Editing a nanobody against a ribosomal protein

The target is the ribosomal protein L18e/L15P domain-containing protein from Mesangiospermae.

Target sequence: MVIPPPERAARVTRFLKPYLLRMHFSNKYVSAQVIHSPTATVACSASSQEKLLRPDMGSTRDVAAAAKIGKLLGERLLLKGIPAVSIHMKREQKYHGKVKAVIDSVREAGVKLL

Starting nanobody, numbered sequentially rather than by an antibody scheme: EVQLVESGGGLVQPGGSLRLSCAASGRTFSIGAMAWFRQAPGQEREFVAGINLDNGFTLYADSVRGRFTNSRDNSKNTLYLQMNSLRAEDTAVYYCAALRRGYPLGSILNLDFDYWGQGTLVTVSS

A model of the two together, with the target as the first chain:
Amino acid sequence: MVIPPPERAARVTRFLKPYLLRMHFSNKYVSAQVIHSPTATVACSASSQEKLLRPDMGSTRDVAAAAKIGKLLGERLLLKGIPAVSIHMKREQKYHGKVKAVIDSVREAGVKLL
Amino acid sequence: EVQLVESGGGLVQPGGSLRLSCAASGRTFSIGAMAWFRQAPGQEREFVAGINLDNGFTLYADSVRGRFTNSRDNSKNTLYLQMNSLRAEDTAVYYCAALRRGYPLGSILNLDFDYWGQGTLVTVSS
């Protein structure tokens, strides 16, 4: 009979927080992905390059575009039944500007930030 | 395999109402989300409304928010679209679509839904 081990922060965290939000910003476009860490697969994404968004997008790369992408990603996450994500910040990304716009808009759509 | 059958389309005057139905049959236990799309002649297919079948979260395109309402009959696996205050620009073939649970899609609002109906024509004309 195996007694359940106490929680181990590093390895257990992958299964307790399996959805990781990553953001990519280019000179022309904004994109964000939610990765399902245990399987290393993309669970959900949104990008200003999407054809379905072009009629509604005024810009594809600025802070306003980032906010629209964050809102769209949040809505898509909730439609897929993903209620919470953790944020992956790249070394060059800080919580301001476009990064802040994506993160805040995902939260404002109703997704919990872990 | 899942089969989706739309009904309720027809001719209606501007300002009028219609209720579309989508009946799902087959292996429906695997379906986690359903949605309505529409396509006008010469246009790309566009998202109209969607619902998560497990928790009831509902999403609407901005162009229909406040006028259209998604709902479902849990006992019959039927998705409804109540369309009020119809306008000429709402004229299109309306498609029902369904998405399996746990499907690793890049975008749920894409045309990558797993199952599609044949469509029902809605015409808004005076």

Every structure and outcome here is a computed prediction, not a laboratory measurement.

Round 1. Q: Is predicted binding gained or reduced with I to N at position 108? A: Gained, by a wide margin. In the binder's CDR3, I108 rests on target R76 and L79, whereas N108 has no lasting partner. Elsewhere, binder E44 gains a salt bridge to target K51, and binder F47 and F57 settle against target L79 and E75, respectively. Removing the branched hydrophobic side chain may let the nanobody seat itself better. This variant becomes the parent sequence, the basis for further edits.

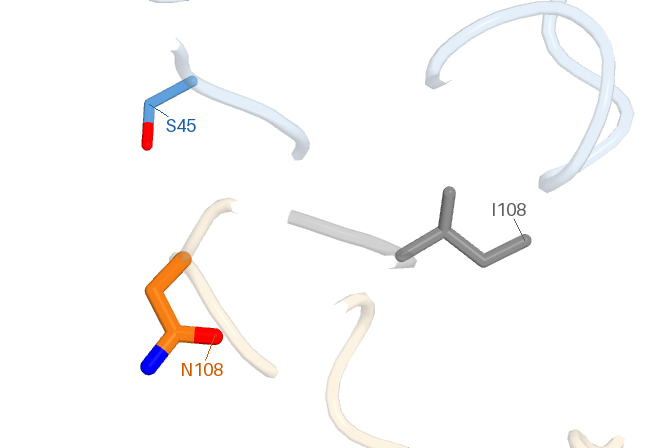
I to N at position 108 near target S45, with the old side chain gray, the new one orange and target residues blue. Here and below, any dashes link polar atoms that lie close in one sampled model; some don't hold up in repeat predictions, and the text doesn't count them.

Round 2. Q: Are P to W at position 104 and L to N at position 109 a gain-of-affinity pair? A: No, predicted affinity drops sharply. In CDR3, P104 lies against target I82 and L109 against target R76, but the variant cannot be placed reliably. Lost proline rigidity, tryptophan's bulk or lost leucine packing could each be responsible.

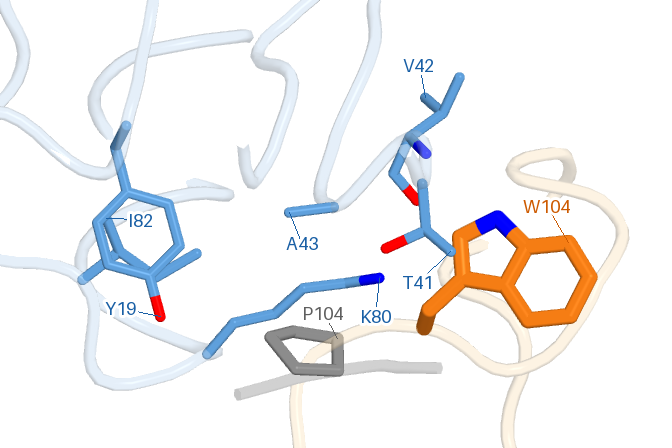
P to W at position 104, with target V42, A43, K80 and I82.

Round 3. Q: What happens to affinity when N to E at position 52 is introduced? A: Predicted affinity falls steeply. N52 in CDR2 touches target L79 and hydrogen-bonds to its backbone; with glutamate, no dependable binding arrangement emerges. Asparagine's amide can donate a hydrogen bond, which the longer, charged glutamate cannot, and that may be the difference.

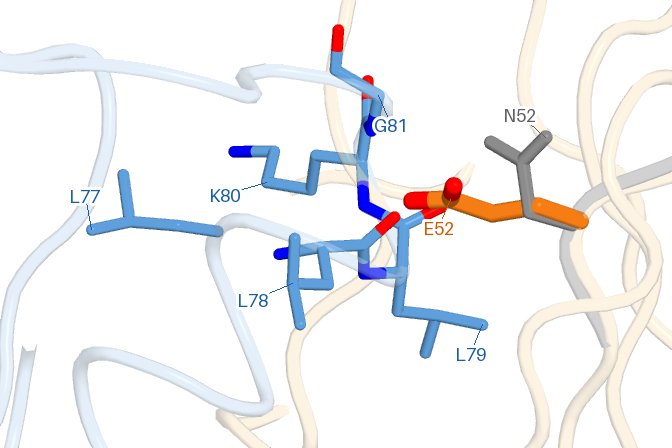
N to E at position 52, overlaid on the parent sequence's pose beside target L77 to G81.

Round 4. Q: Is binding gained or reduced with L to M at position 59 and Y to N at position 103? A: Gained, in the prediction. L59 in CDR2 contacts only target E75, while flexible M59 also reaches R76 and L79. In CDR3, the packing of Y103 on target H36 gives way to a hydrogen bond from the N103 backbone to target K80. Either edit could supply the benefit, and both enter the parent sequence.

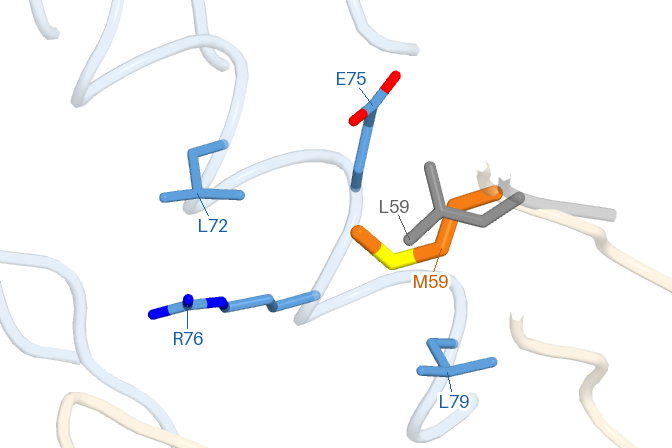
L to M at position 59, with target L72, E75, R76 and L79.

Round 5. Q: Do A to V at position 33 and D to A at position 114 bring a gain of affinity? A: Yes, modelled affinity improves. V33 in CDR1 meets target L79 as alanine did, perhaps more snugly, while binder position 114 has no stable contact before or after. Binder S107 gains a hydrogen bond to target E50, although binder N52, F57 and P104 lose some packing. The two edits cannot be judged apart, and both are carried forward.

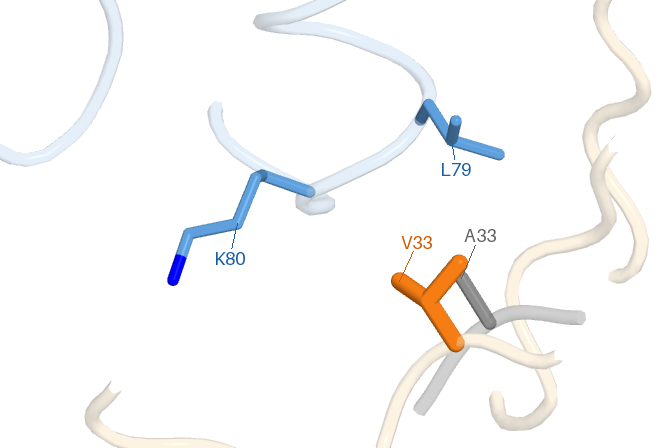
A to V at position 33, with target L79 and K80.

Round 6. Q: What happens to affinity with N to V at position 52 and N to E at position 103? A: It is predicted to fall greatly. Binder N52 bonds to the backbone of target L79, and the binder's N103 backbone to target K80, but the variant has no convincing placement. Valine's side chain cannot hydrogen-bond, a plausible cause, though the glutamate may contribute.

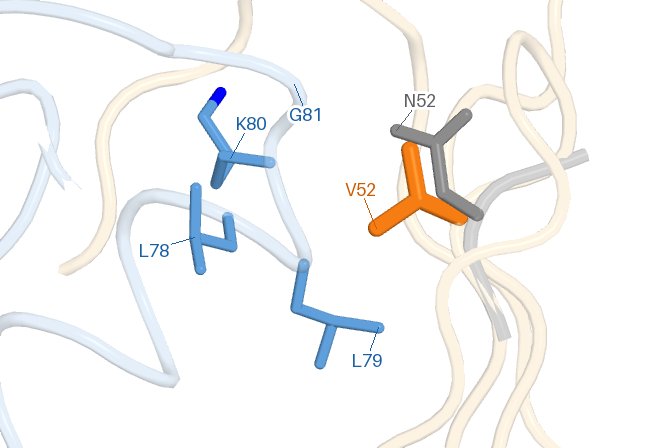
N to V at position 52, overlaid on the parent sequence's pose beside target L78 to G81.

Round 7. Q: Is binding gained or reduced with F to M at position 57 and S to R at position 107? A: Predicted binding is much reduced. F57 in CDR2 covers target L78 and L79, while M57 keeps only L78. Binder S107 hydrogen-bonds to target E50 and, through its backbone, to target S45; R107 merely grazes S45. Neighbouring binder L105 and G106 also lose contacts, suggesting that arginine is too large for this stretch of CDR3.

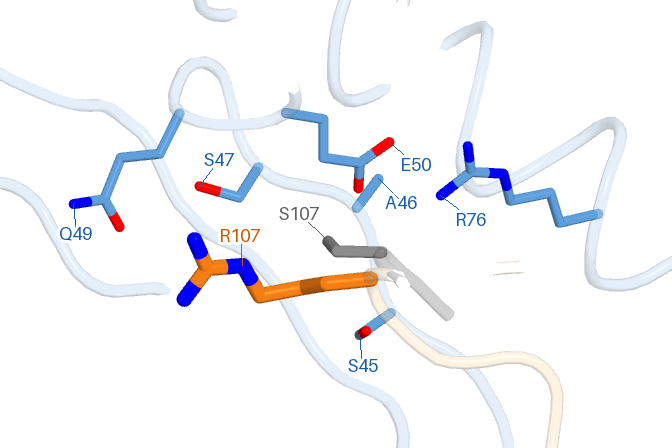
S to R at position 107, with target S45, S47, E50 and R76.

Round 8. Q: Are L to F at position 99 and S to E at position 107 gain-of-affinity edits? A: No, together they lower computed affinity. Binder position 99 only brushes target K80 with either side chain. E107 gives up serine's bonds to target S45 and E50 and lies on target V42 instead, while binder L105 leaves target L79. Repulsion from E50, or simply the extra length, may displace the loop.

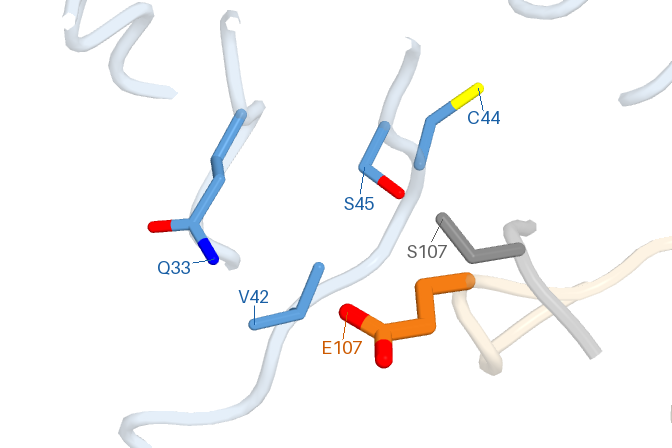
S to E at position 107, with target Q33, V42, C44 and S45.

Round 9. Q: How does affinity respond to L to P at position 99 and L to R at position 105? A: Predicted affinity falls. P99 loses only a marginal contact with target K80. L105, however, pairs its backbone with target strand residues A43 and S45 and nestles against target R76, L79 and K80, whereas R105 just skims K80. Binder N103, G106 and S107 lose hydrogen bonds too. A positive charge probably sits poorly between two basic target residues, though proline may also reshape CDR3.

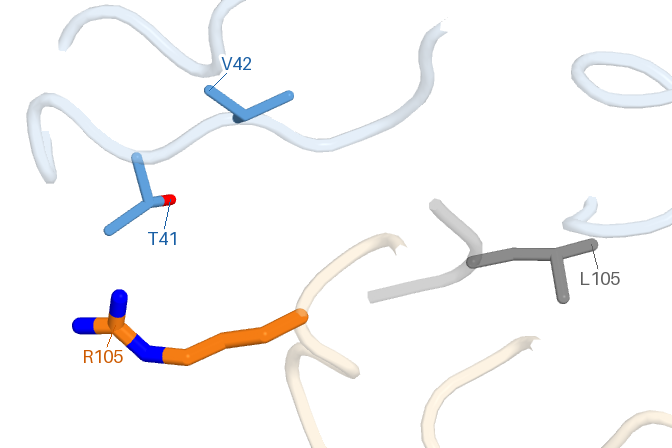
L to R at position 105, with target T41 and V42.

Round 10. Q: Is binding gained or reduced with V to F at position 33 and N to E at position 52? A: Greatly reduced, by prediction. Both original residues engage target L79, and the variant finds no reliable fit. E52 was already damaging alone in round 3, so this result says little about F33.

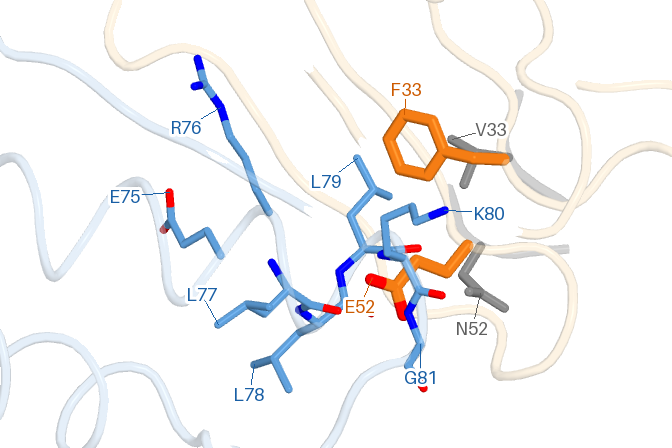
V to F at position 33 and N to E at position 52, overlaid beside target E75 to G81.

Round 11. Q: Do F to W at position 57 and L to D at position 99 raise affinity? A: No, modelled affinity declines sharply. W57 keeps the contacts with target L78 and L79, and D99 turns a faint touch on target K80 into a salt bridge. Yet binder L105 loses its backbone bond to target S45 and its packing on L79, and binder G106 its bond to target R76. The new charge pair apparently cannot make up for a loosened CDR3.

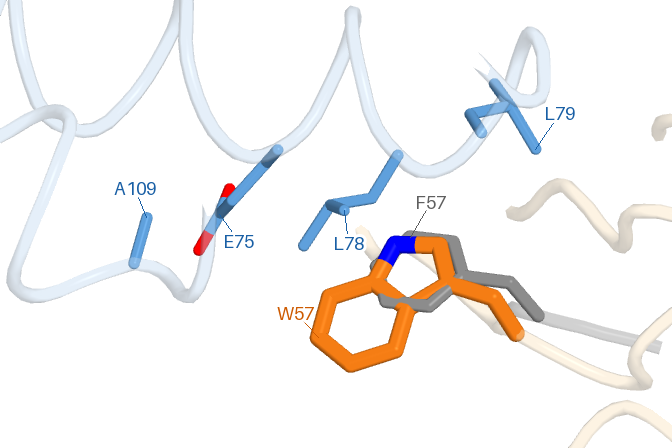
F to W at position 57, with target E75, L78, L79 and A109.

Round 12. Q: What happens to affinity with V to F at position 33 and N to Y at position 103? A: Expected affinity falls a long way. Binder V33 touches target L79 and the N103 backbone bonds to target K80, but the variant's placement is uncertain. Earlier designs docked with Y103, so suspicion leans toward F33, although this pair does not isolate it.

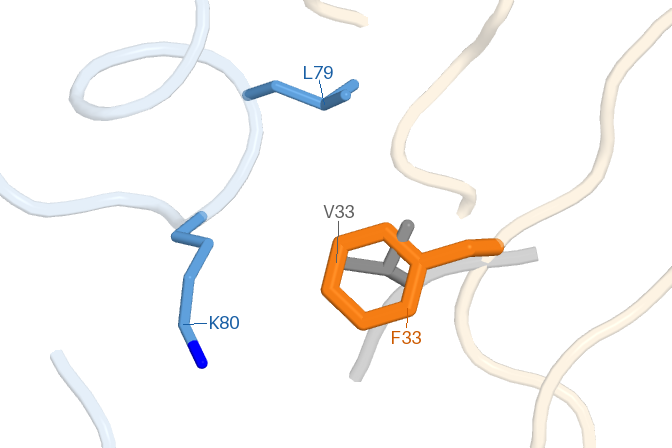
V to F at position 33, with target L79 and K80.

Round 13. Q: Is binding gained or reduced with V to F at position 33 alone? A: Predicted binding is heavily reduced. Valine's contact with target L79 gives way to no credible complex, so this edit suffices to do the damage. Since alanine and valine both fit, the aromatic ring is probably too big for the space.

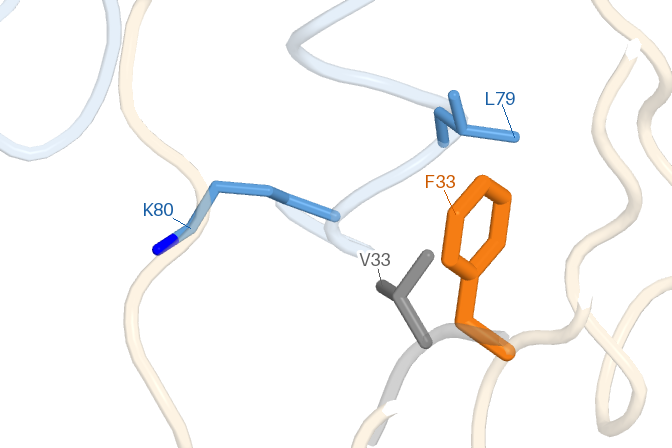
The single edit V to F at position 33, beside target L79 and K80.

Round 14. Q: Are N to E at position 103 and L to Q at position 105 a gain-of-affinity pair? A: No, they reduce predicted affinity. E103 loses the backbone bond to target K80, and Q105 trades leucine's strand pairing and packing for glancing contact with target V42 and K80. Binder G106 and S107 lose bonds as well, though binder D112 gains a salt bridge to K80. As in round 9, a polar residue at 105 may fail to anchor the loop.

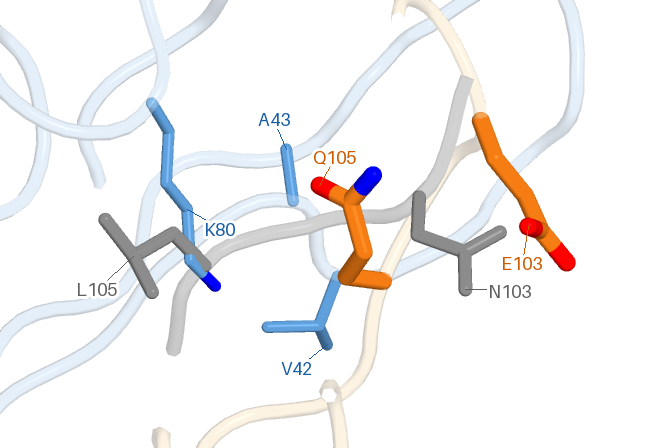
N to E at position 103 and L to Q at position 105, with target V42, A43 and K80.

Round 15. Q: What happens to affinity when N to M at position 52 and S to K at position 107 are introduced? A: Computed affinity plunges. The original small polar side chains hydrogen-bond to the target's L79 backbone and E50, respectively, and the variant has no trustworthy pose. Lysine might seem a natural partner for E50, but it may be too long, and methionine cannot replace the amide's bond.

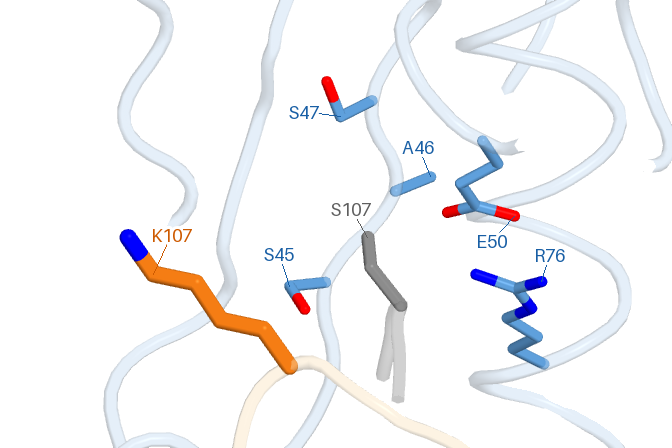
S to K at position 107, overlaid beside target S45, E50 and R76.

Round 16. Q: Is binding gained or reduced with G to L at position 50 and L to Y at position 109? A: Strongly reduced, in the model. Binder G50 scarcely reaches target L79, and binder L109 scarcely reaches target R76; the variant does not dock convincingly. Such slight contacts do not explain the loss, though added bulk could crowd the interface.

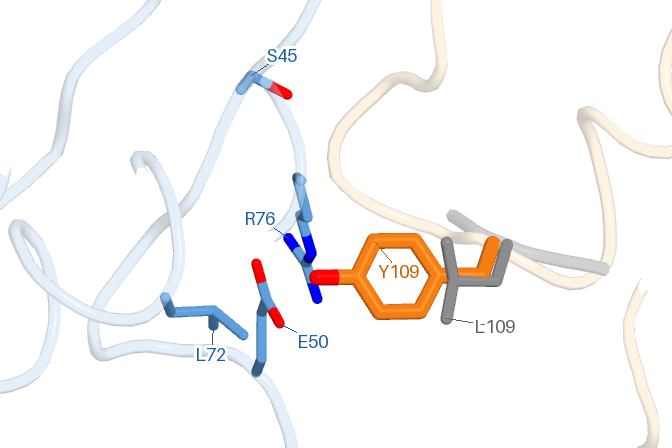
L to Y at position 109, overlaid beside target S45, E50, L72 and R76.

Round 17. Q: Do N to F at position 52 and F to R at position 57 improve affinity? A: No, predicted affinity is far lower. Binder N52 bonds to the target's L79 backbone and F57 covers target L78 and L79; without them, no clear binding mode remains. The edits put a nonpolar ring at a hydrogen-bonding site and a charge beside two leucines, both likely mismatches.

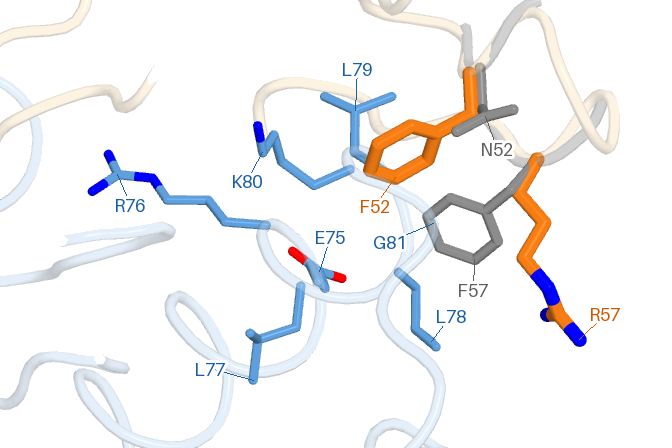
N to F at position 52 and F to R at position 57, overlaid beside target E75 to G81.

Round 18. Q: What happens to affinity with F to Y at position 57 and R to E at position 101? A: Predicted affinity holds about steady. Y57 covers target L78 and L79 as phenylalanine does, suggesting that the shared ring is what matters. E101 loses the backbone bond that R101 makes to target K80, at no evident net cost. The parent sequence stays as it is.

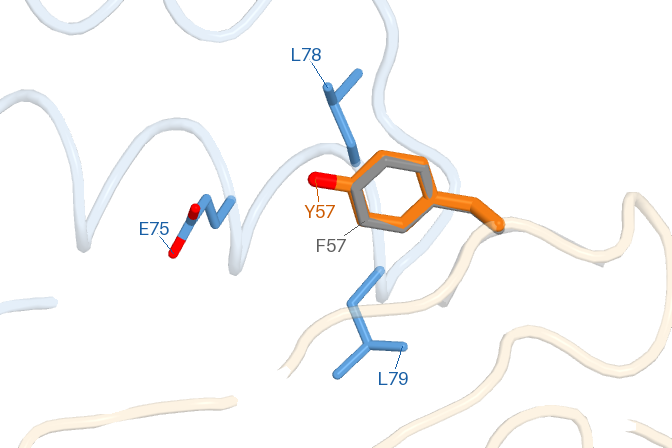
F to Y at position 57, with target E75, L78 and L79.

Round 19. Q: Is binding gained or reduced with L to M at position 105? A: Neither; modelled binding is essentially unchanged. M105 retains the backbone pairing with target A43 and S45 and the packing on target L79 and K80. It loses target R76, while binder F47 picks up L79. A similarly sized hydrophobic residue seems to serve equally well, and the edit is not kept.

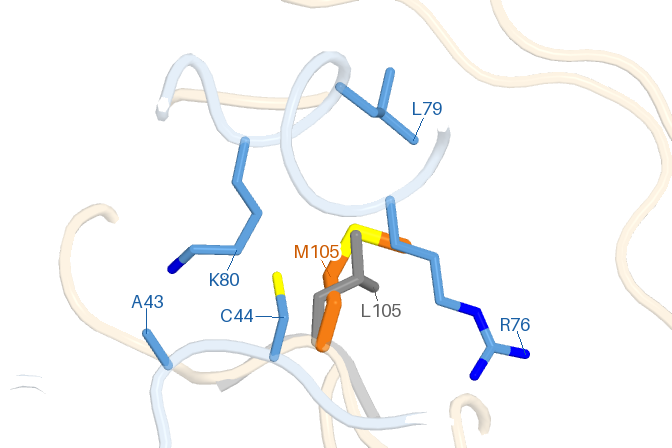
L to M at position 105, with target A43, C44, R76, L79 and K80.

The best design is the parent sequence from round 5, predicted to bind far better than the start. It carries A to V at position 33, L to M at position 59, Y to N at position 103, I to N at position 108 and D to A at position 114.

Final sequence: EVQLVESGGGLVQPGGSLRLSCAASGRTFSIGVMAWFRQAPGQEREFVAGINLDNGFTMYADSVRGRFTNSRDNSKNTLYLQMNSLRAEDTAVYYCAALRRGNPLGSNLNLDFAYWGQGTLVTVSS

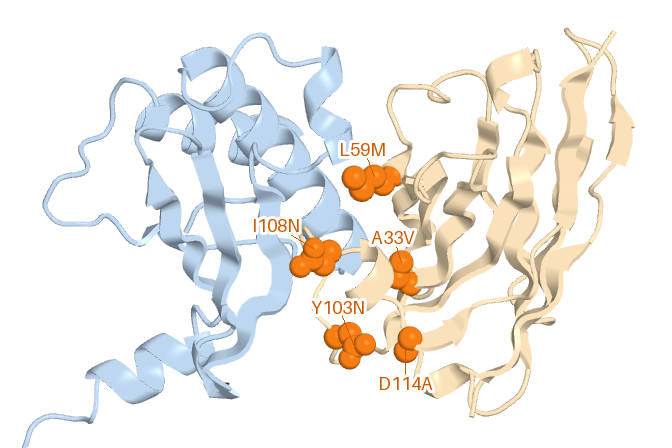
The final complex, with the target pale blue, the binder pale orange and side chains that differ from the start as orange spheres.

The predictions favor a binder that surrounds L79 on the target's helix: a small hydrophobic residue such as valine at 33, asparagine at 52 to bond to the target backbone, phenylalanine or tyrosine at 57, and methionine at 59. In CDR3, they favor leucine or methionine at 105, pairing with the target strand at A43 and S45, serine at 107 facing target E50, and asparagine over isoleucine at 108. Backbone bonds from this loop to target R76 and K80 add support, as do salt bridges from binder framework E44 and R65 to target K51 and E75.

The clearest things to avoid are phenylalanine at 33 and glutamate at 52. Paired edits also argue against other replacements at 52, polar residues at 105, long charged residues at 107, and new salt bridges that come at the expense of CDR3's backbone bonds.